Antibody substitutions against a Micrococcales chorismate mutase domain-containing protein

The target is a chorismate mutase domain-containing protein from Micrococcales, possibly one domain of it: MTHPSPVGSEPLADIRTAIDRIDEDIIGLIGVREGWVEAAGKAKALSTEVVVETVDAPARVRQVIEVARARAAAAGASEDVVEATYRAMIGAFIELERGVHRTATEQS

The starting antibody Fv, numbered sequentially along each chain: VH: QVQLQQSGPELVRPGVSVKISCKGSGYTFANYLMHWVKQSHAESLEWIGVIDPEYRGINYNQKFKDKATMTVDISSSTAYLELARLTSEDSAIYYCARFTYVYFALDYWGQGTLVTVSS VL: DIVMTQTPKFLLVSAGDKVTITCKASQSINNWLTWYQQKPGQSPKLLIYYAKSRYTGVPDRFTGSGYGTDFTFTISTVQAEDLAVYFCQQSATDSYTFGGGTKVEIK

Predicted complex (target, then binder):
């Protein structure tokens, strides 16, 4: 995905159009991510082994957030903006994954 | 809205067990982790552990591993904390609290259950 | 376990004063720090998450700051209803440790 960077003289309407095009790509990638989150929920439901000794999702979420901050820094993006965005997105996808897992478990 | 309703106060003798309930309403119970917290006095909060109702994982604070047992009943949206072999040191208020990944924090707390162990 | 050292243990202040409470972690917890308020006879309430973000409905006079090991919670202009015990909590590890609490009383 390639998008031009601003040069500092653009009219507001053109700036908004550029942001709208970027939002299309972001939403597309969110849709792709959703497909993999659904696969994770189904895979966990098909497992014959019950993981009853450790809650490991918080550790994974902390890792994903910290990696996202590092990637933001490397890309020249605001770490705080990227972190806030990822925390909300991950929260929503965790709820979706649990719903998928619940449905798949009930159907088995 | 979101509410965590705990069972009432317990007055028990040493050596007995007690089981505290925490019923969640106003949200999808299985979507959130449930924490338990002990308050021995106004300035003493101790984390007991966390249970995942959907994936059934459990983490205990090592201090409470031989004292506390956490369970859930998803069909009744209820979490339970059982405390074994009670001593006077177990006298406290016990809270359930809902964990949310959005804030990585305990966003709703039960009203607390007072456990008094008397000889 | 990460030890959370919270200071001071007690503050007696007048309405309108600035309150400053500090939590120090025994190792870096980045921004995985939360502040709770517990008014007399009530359960704790979430005030600040991610070290500096205010929870819904929390007034602007409550602020948090810090990263790593040193964290500060401030009430800019304390009001009578702010009488409470305040706790920090780390969520950087799977052993979710609380600070020792700070009791704030209003003259």
């Amino acid at each position: 995905m390639t998008h031009p960077s601003p040069v500092g003289s653009e009219p507001l309407a053109d700036i908004r159009t550029a942001i709208d095009r970027i939002d299309e790509d972001i939403i597309g990638l969110i849709g792709v991510r959703e497909g993999w989150v659904e696969a994770a929920g189904k895979a966990k439901a098909l497992s014959t082994e019950v993981v009853v000794e450790t809650v490991d999702a918080p550790a994974r979420v902390r890792q994903v957030i910290e990696v996202a901050r590092a990637r933001a820094a490397a890309a020249g993006a605001s770490e705080d903006v990227v972190e806030a965005t990822y925390r909300a997105m991950i929260g929503a996808f965790i709820e979706l994954e649990r719903g998928v897992h619940r449905t798949a478990t009930e159907q088995s | 809205q979101v509410q965590l309703q705990q069972s009432g106060p317990e007055l028990v003798r040493p050596g007995v067990s007690v089981k505290i309930s925490c019923k969640g309403s106003g949200y999808t119970f299985a979507n959130y982790l449930m924490h338990w917290v002990k308050q021995s006095h106004a300035e003493s909060l101790e984390w007991i552990g966390v249970i995942d109702p959907e994936y059934r994982g459990i983490n205990y604070n090592q201090k409470f591993k031989d004292k506390a047992t956490m369970t859930v009943d998803i069909s009744s949206s209820t979490a339970y904390l059982e405390l074994a072999r009670l001593t006077s040191e177990d006298s406290a208020i016990y809270y359930c609290a809902r964990f949310t990944y959005v804030y990585f924090a305990l966003d709703y707390w039960g009203q607390g259950t007072l456990v008094t162990v008397s000889s | 376990d990460i030890v959370m050292t919270q200071t001071p243990k007690f503050l007696l202040v007048s309405a309108g004063d600035k309150v400053t409470i500090t939590c120090k972690a025994s190792q870096s917890i980045n921004n995985w720090l939360t502040w709770y308020q517990q008014k007399p006879g009530q359960s704790p309430k979430l005030l600040i998450y991610y070290a500096k973000s205010r929870y819904t409905g929390v007034p602007d006079r409550f602020t948090g700051s810090g990263y790593g090991t040193d964290f500060t919670f401030t009430i800019s202009t304390v009001q009578a209803e702010d009488l409470a015990v305040y706790f920090c909590q780390q969520s950087a590890t799977d052993s979710y440790t609380f600070g020792g609490g700070t009791k704030v009383e209003i003259k």

None of these binders has been made or assayed, and all structures and binding effects are computed predictions.

Step 1. For heavy-chain N31Q with N59W, the predicted change in binding is a decrease. Q31 trades a hydrogen bond to target R102 for backbone-mediated bonds to E95 and R98. N59 lies against target V55 and bonds to its backbone, whereas bulky W59 finds no stable contact. Heavy-chain Y32 and L33 also let go of E95 and V55. Either substitution could be responsible, and the starting design remains the incumbent.

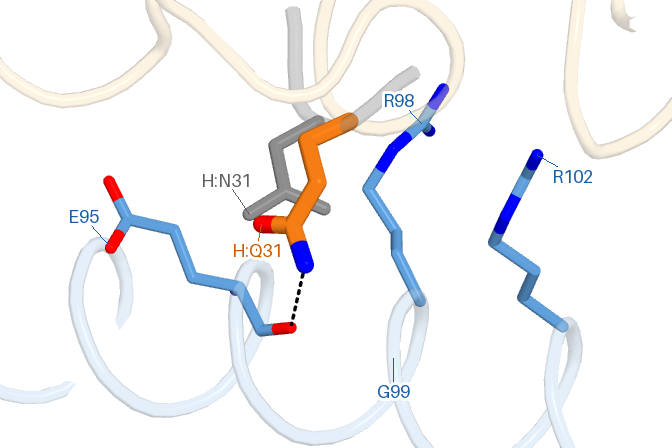
Heavy-chain N31Q near target E95, R98, G99 and R102, with the old side chain gray, the new one orange and target residues blue. Each close-up shows one of several predicted models, with close polar atoms joined by dashes; only those that persist from model to model count as bonds in the text.

Step 2. With light-chain A92S, the binder ends up with about the same predicted affinity. This CDR-L3 residue bonds to target R62 through its backbone, which serine can do as well as alanine. The added hydroxyl finds no partner, and A92 stays.

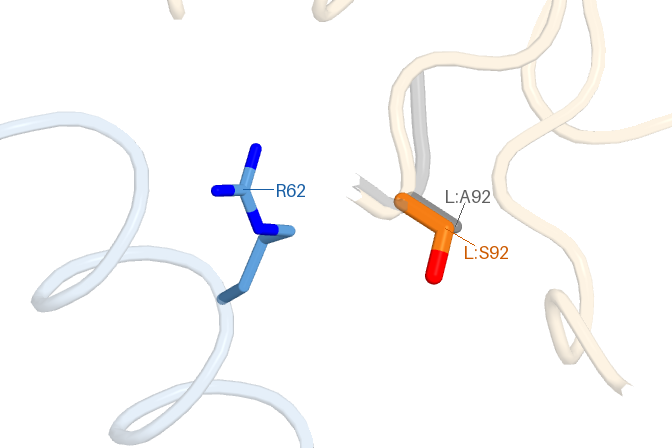
Light-chain A92S beside target R62.

Step 3. The heavy-chain Y101F mutant looks like an improvement in the model. Both rings rest on target A57, P58, V61 and I94, a nonpolar patch facing CDR-H3. Tyrosine's hydroxyl makes no hydrogen bond to the target, so removing it probably spares the cost of burying a polar group. Y101F joins the incumbent.

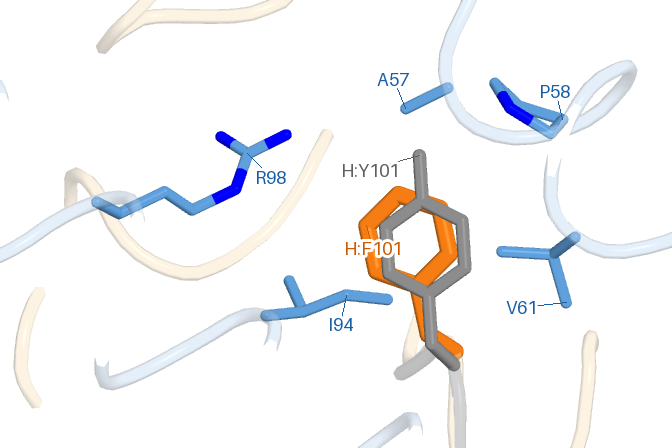
Heavy-chain Y101F among target A57, P58, V61, I94 and R98.

Step 4. Heavy-chain A30M brings no appreciable change in predicted binding. The backbone of this CDR-H1 residue keeps its hydrogen bond to target R98, and methionine adds packing against R102. Contact between such flexible side chains may be worth little, and A30 is retained.

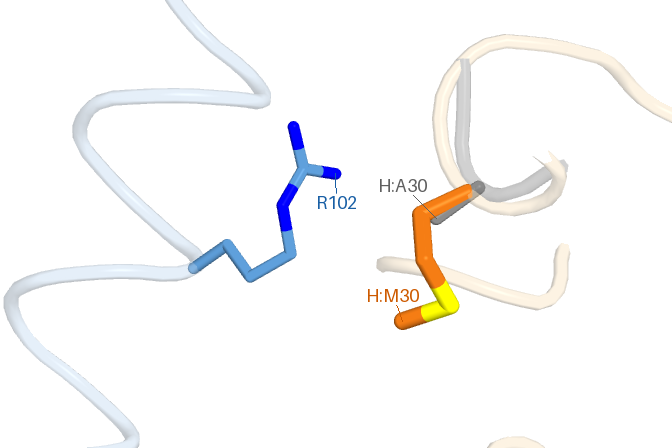
Heavy-chain A30M beside target R102.

Step 5. As for light-chain W32L, the binder is predicted to bind far worse. In CDR-L1, W32 spans target R62, I65 and R87 and hydrogen-bonds to E66. Leucine, smaller and without a donor, reaches only R62. The binder shifts on the target, rearranging heavy-chain contacts and pulling F101 off V61. The indole appears to anchor the whole pose, so it stays.

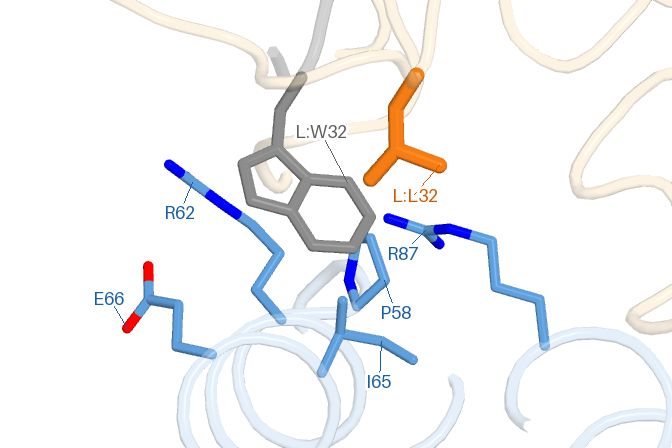
Light-chain W32L with target P58, R62, I65, E66 and R87.

Step 6. The light-chain S91A and A92W double mutant looks like a wash in the prediction. Both positions keep their backbone hydrogen bonds to target R62, and W92 adds packing on E66. As in step 2, the main chain seems to matter more here than the side chains. Neither substitution is kept.

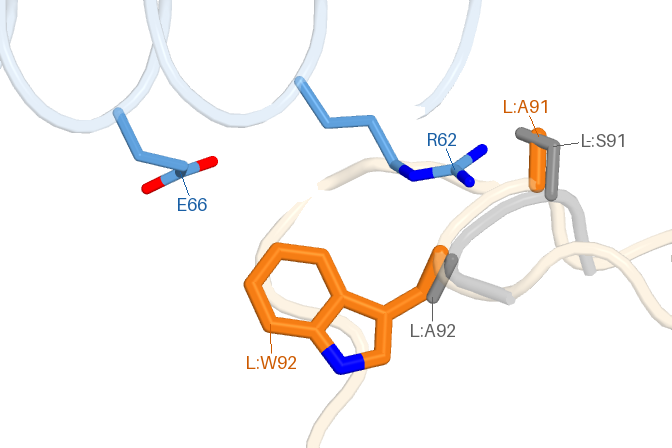
Light-chain S91A and A92W near target R62 and E66.

Step 7. For light-chain S91T, computed binding is essentially unchanged. The backbone bond to target R62 persists, and light-chain T93 and Y96 now bond to that arginine too. R62 already has several partners, so more may add little. The incumbent keeps S91.

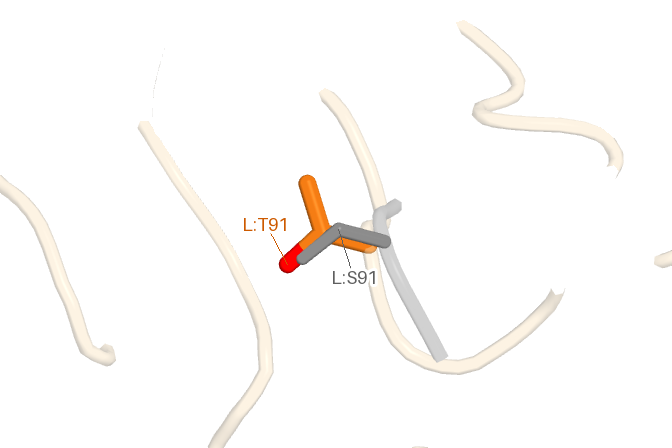
Light-chain S91T, with no target residue near enough to be drawn.

Step 8. With heavy-chain E54D and N59V, the binder ends up much weaker in the model. E54 in CDR-H2 hydrogen-bonds to target H101 and holds R102 by a salt bridge and a bond to its backbone. The shorter aspartate keeps H101 but loses R102, pairing with R98 instead. V59 packs on target T54 and V55 but cannot supply asparagine's hydrogen bond, and the backbone pairing of heavy-chain I58 slips from target E53 to T54. Lost reach and lost polarity may both contribute, and the pair is dropped.

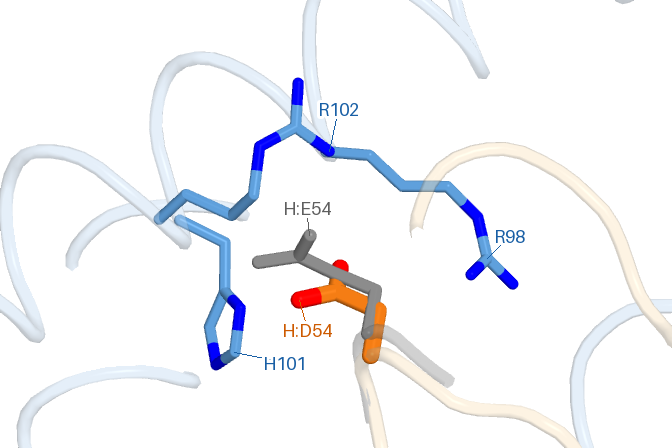
Heavy-chain E54D with target R98, H101 and R102.

Step 9. The heavy-chain D52F and R56F mutant looks like a large predicted setback. D52 lies against target V55 and forms a salt bridge with R98, while R56 only grazes E53. The mutant cannot be placed on the target with confidence, so its contacts are unknown. Replacing the partner of R98 with a bulky, uncharged ring is a plausible cause, though R56F may share the blame. The incumbent stands.

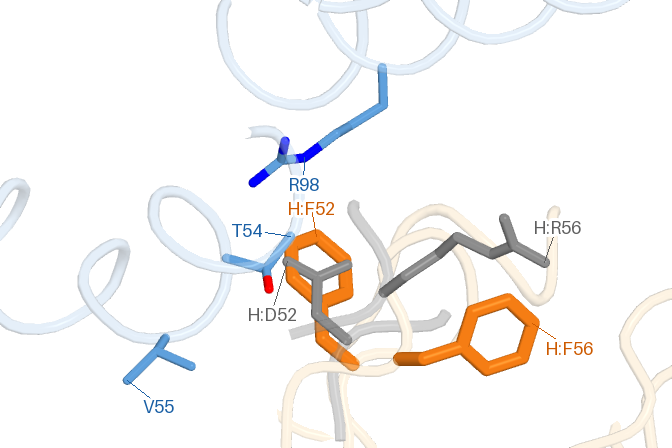
Heavy-chain D52F and R56F with target T54, V55 and R98.

Step 10. For heavy-chain Y55F with F104Y, predicted binding goes down. F55 still rests on target K44, R98 and H101 but loses tyrosine's hydrogen bond to E97. Y104 keeps the packing on target P58, V61 and R62, and adds bonds to R62 and the P58 backbone. The hydroxyl removed here has a partner, unlike that in step 3, which may explain the loss, although neither substitution is tried alone. Both are discarded.

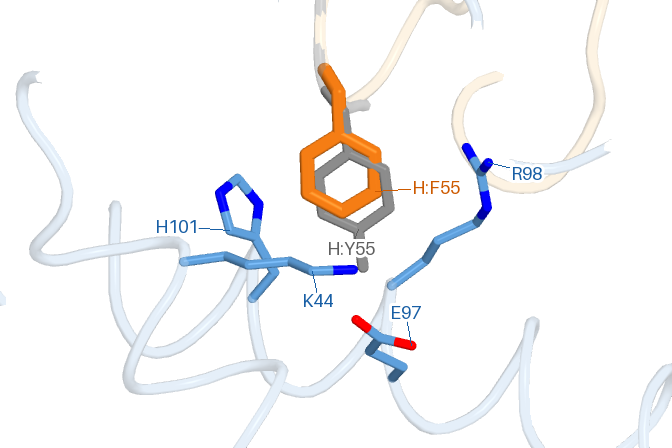
Heavy-chain Y55F among target K44, E97, R98 and H101.

Step 11. As for heavy-chain G57P, the binder is expected to bind worse. G57 in CDR-H2 brushes the target loop at E53, T54 and V55. Proline makes no lasting contact, and neighboring I58 loses its backbone hydrogen bond to E53. The pairing probably needs a conformation that glycine allows, so G57 stays.

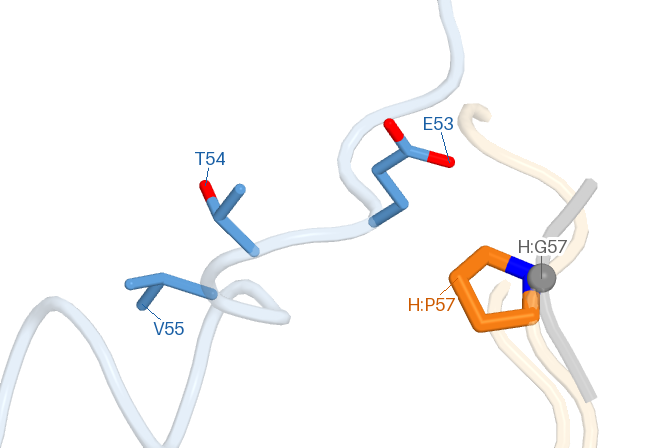
Heavy-chain G57P beside target E53, T54 and V55.

Step 12. The mutant with heavy-chain G57M and light-chain Y96L looks like a move backward in the model. M57 packs on target E53, T54 and V55, yet heavy-chain I58 again loses E53, and heavy-chain L33 leaves V55. L96 gives up tyrosine's faint contact with target P58 and R62. The echo of step 11 suggests that a side chain at 57 disturbs the loop pairing, though Y96L may contribute. Neither is adopted.

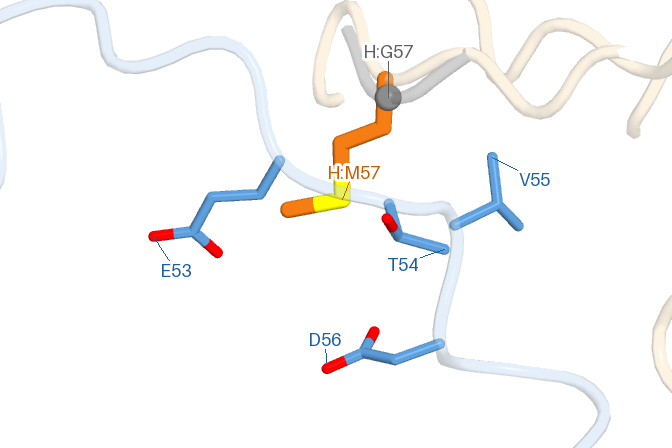
Heavy-chain G57M with target E53, T54, V55 and D56.

Step 13. For light-chain Y50A, the predicted change in binding is an increase. Y50 in CDR-L2 packs against target R87 and hydrogen-bonds to it, whereas alanine only skims E83 and R87. Meanwhile the backbone of heavy-chain V102 gains a bond to R87. Removing the ring may free the arginine to settle against CDR-H3, so an existing contact is not always worth preserving. Y50A is carried forward.

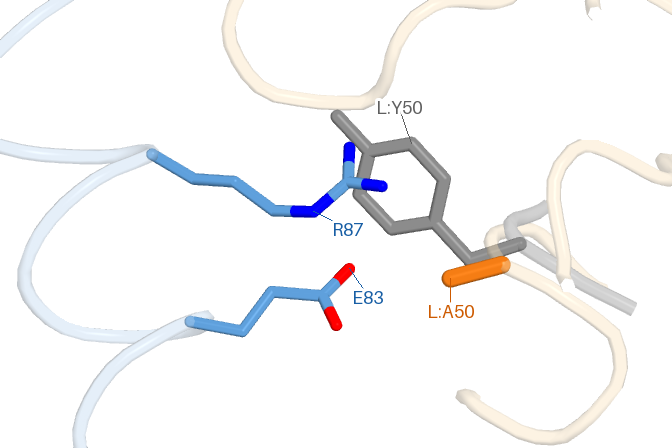
Light-chain Y50A near target E83 and R87.

Step 14. With heavy-chain F101K, the binder ends up with far poorer predicted binding. Lysine gains a salt bridge and a hydrogen bond with target D56 and still touches P58, V61 and I94. However, it loses A57 and brings positive charge close to R98, while heavy-chain L33, V50 and D52 all come off V55. With step 3, this suggests that the site prefers a wholly nonpolar side chain. F101 is retained.

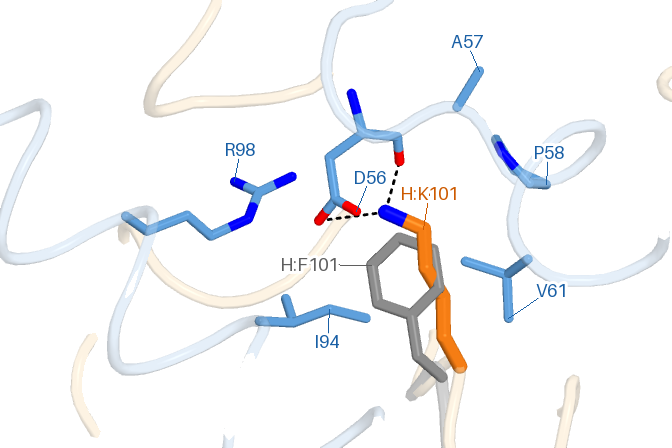
Heavy-chain F101K with target D56, A57, P58, V61, I94 and R98.

Step 15. The mutant with heavy-chain T100D and light-chain S95D looks like a gain in the prediction. Neither CDR3 position touches the target consistently, before or after. Heavy-chain V102 gains packing on target R87, but it also does so in step 14, so the contacts do not explain the result. Added negative charge might suit the site's arginines or alter the loops' shape. Both substitutions enter the incumbent, with their separate shares unknown.

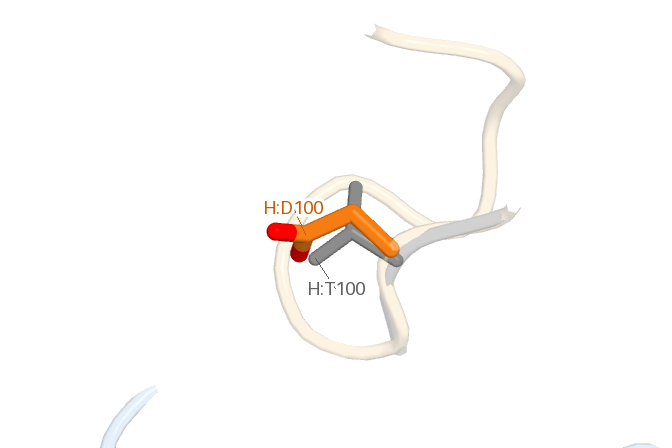
Heavy-chain T100D, with no target residue within drawing range.

Step 16. For heavy-chain D52Y with Y55D, computed binding falls sharply. Y52 packs on target V55 and P58 and bonds to the V55 backbone, but the salt bridge to R98 is gone. D55 touches only T54, abandoning K44, E97, R98 and H101. Heavy-chain A30, N31 and L33 lose contacts too. As in step 9, the binder probably suffers from releasing R98, and the pair is rejected.

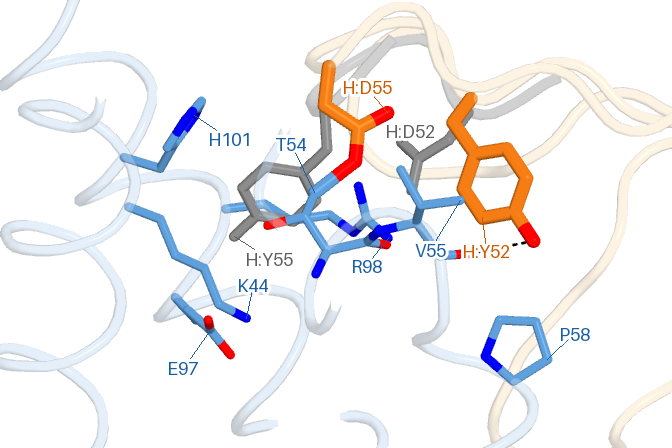
Heavy-chain D52Y and Y55D with target K44, T54, V55, P58, E97, R98 and H101.

The best design comes from step 15 and carries heavy-chain T100D and Y101F with light-chain Y50A and S95D. It is predicted to bind far better than the start, with a confidently modelled interface. Its sequence is: VH: QVQLQQSGPELVRPGVSVKISCKGSGYTFANYLMHWVKQSHAESLEWIGVIDPEYRGINYNQKFKDKATMTVDISSSTAYLELARLTSEDSAIYYCARFDFVYFALDYWGQGTLVTVSS VL: DIVMTQTPKFLLVSAGDKVTITCKASQSINNWLTWYQQKPGQSPKLLIYAAKSRYTGVPDRFTGSGYGTDFTFTISTVQAEDLAVYFCQQSATDDYTFGGGTKVEIK

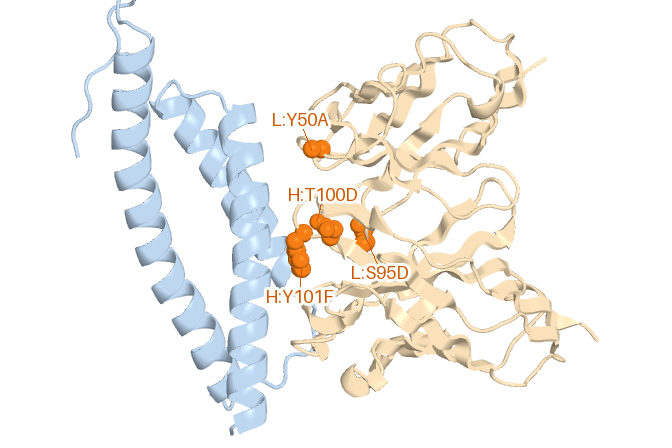
The final complex, with the target pale blue, the binder pale orange and side chains that differ from the start as orange spheres.

The predictions favor two aromatic anchors: nonpolar heavy-chain F101 on target A57, P58, V61 and I94, and light-chain W32, whose broad ring covers R62, I65 and R87 while bonding to E66. Tyrosine and especially lysine do worse at the former, and leucine much worse at the latter.

In heavy-chain CDR-H2, they favor acidic D52 for target R98, the longer E54 for H101 and R102, and Y55 with its hydroxyl for E97. Along the target's E53 to V55 loop, they favor glycine at heavy-chain 57, which preserves the I58 backbone bond, and hydrogen-bonding N59. Except for G57, these preferences rest on paired substitutions and are less certain.

The models also prefer a small residue at light-chain 50, which seems to leave target R87 to heavy-chain V102, and aspartates at heavy-chain 100 and light-chain 95 taken together. Heavy-chain 30 and light-chain 91 and 92 bond through their backbones and tolerate the replacements tried. The predictions argue against putting positive charge near target R98, removing its acidic partner, or adding packing at the expense of the backbone pairing with E53.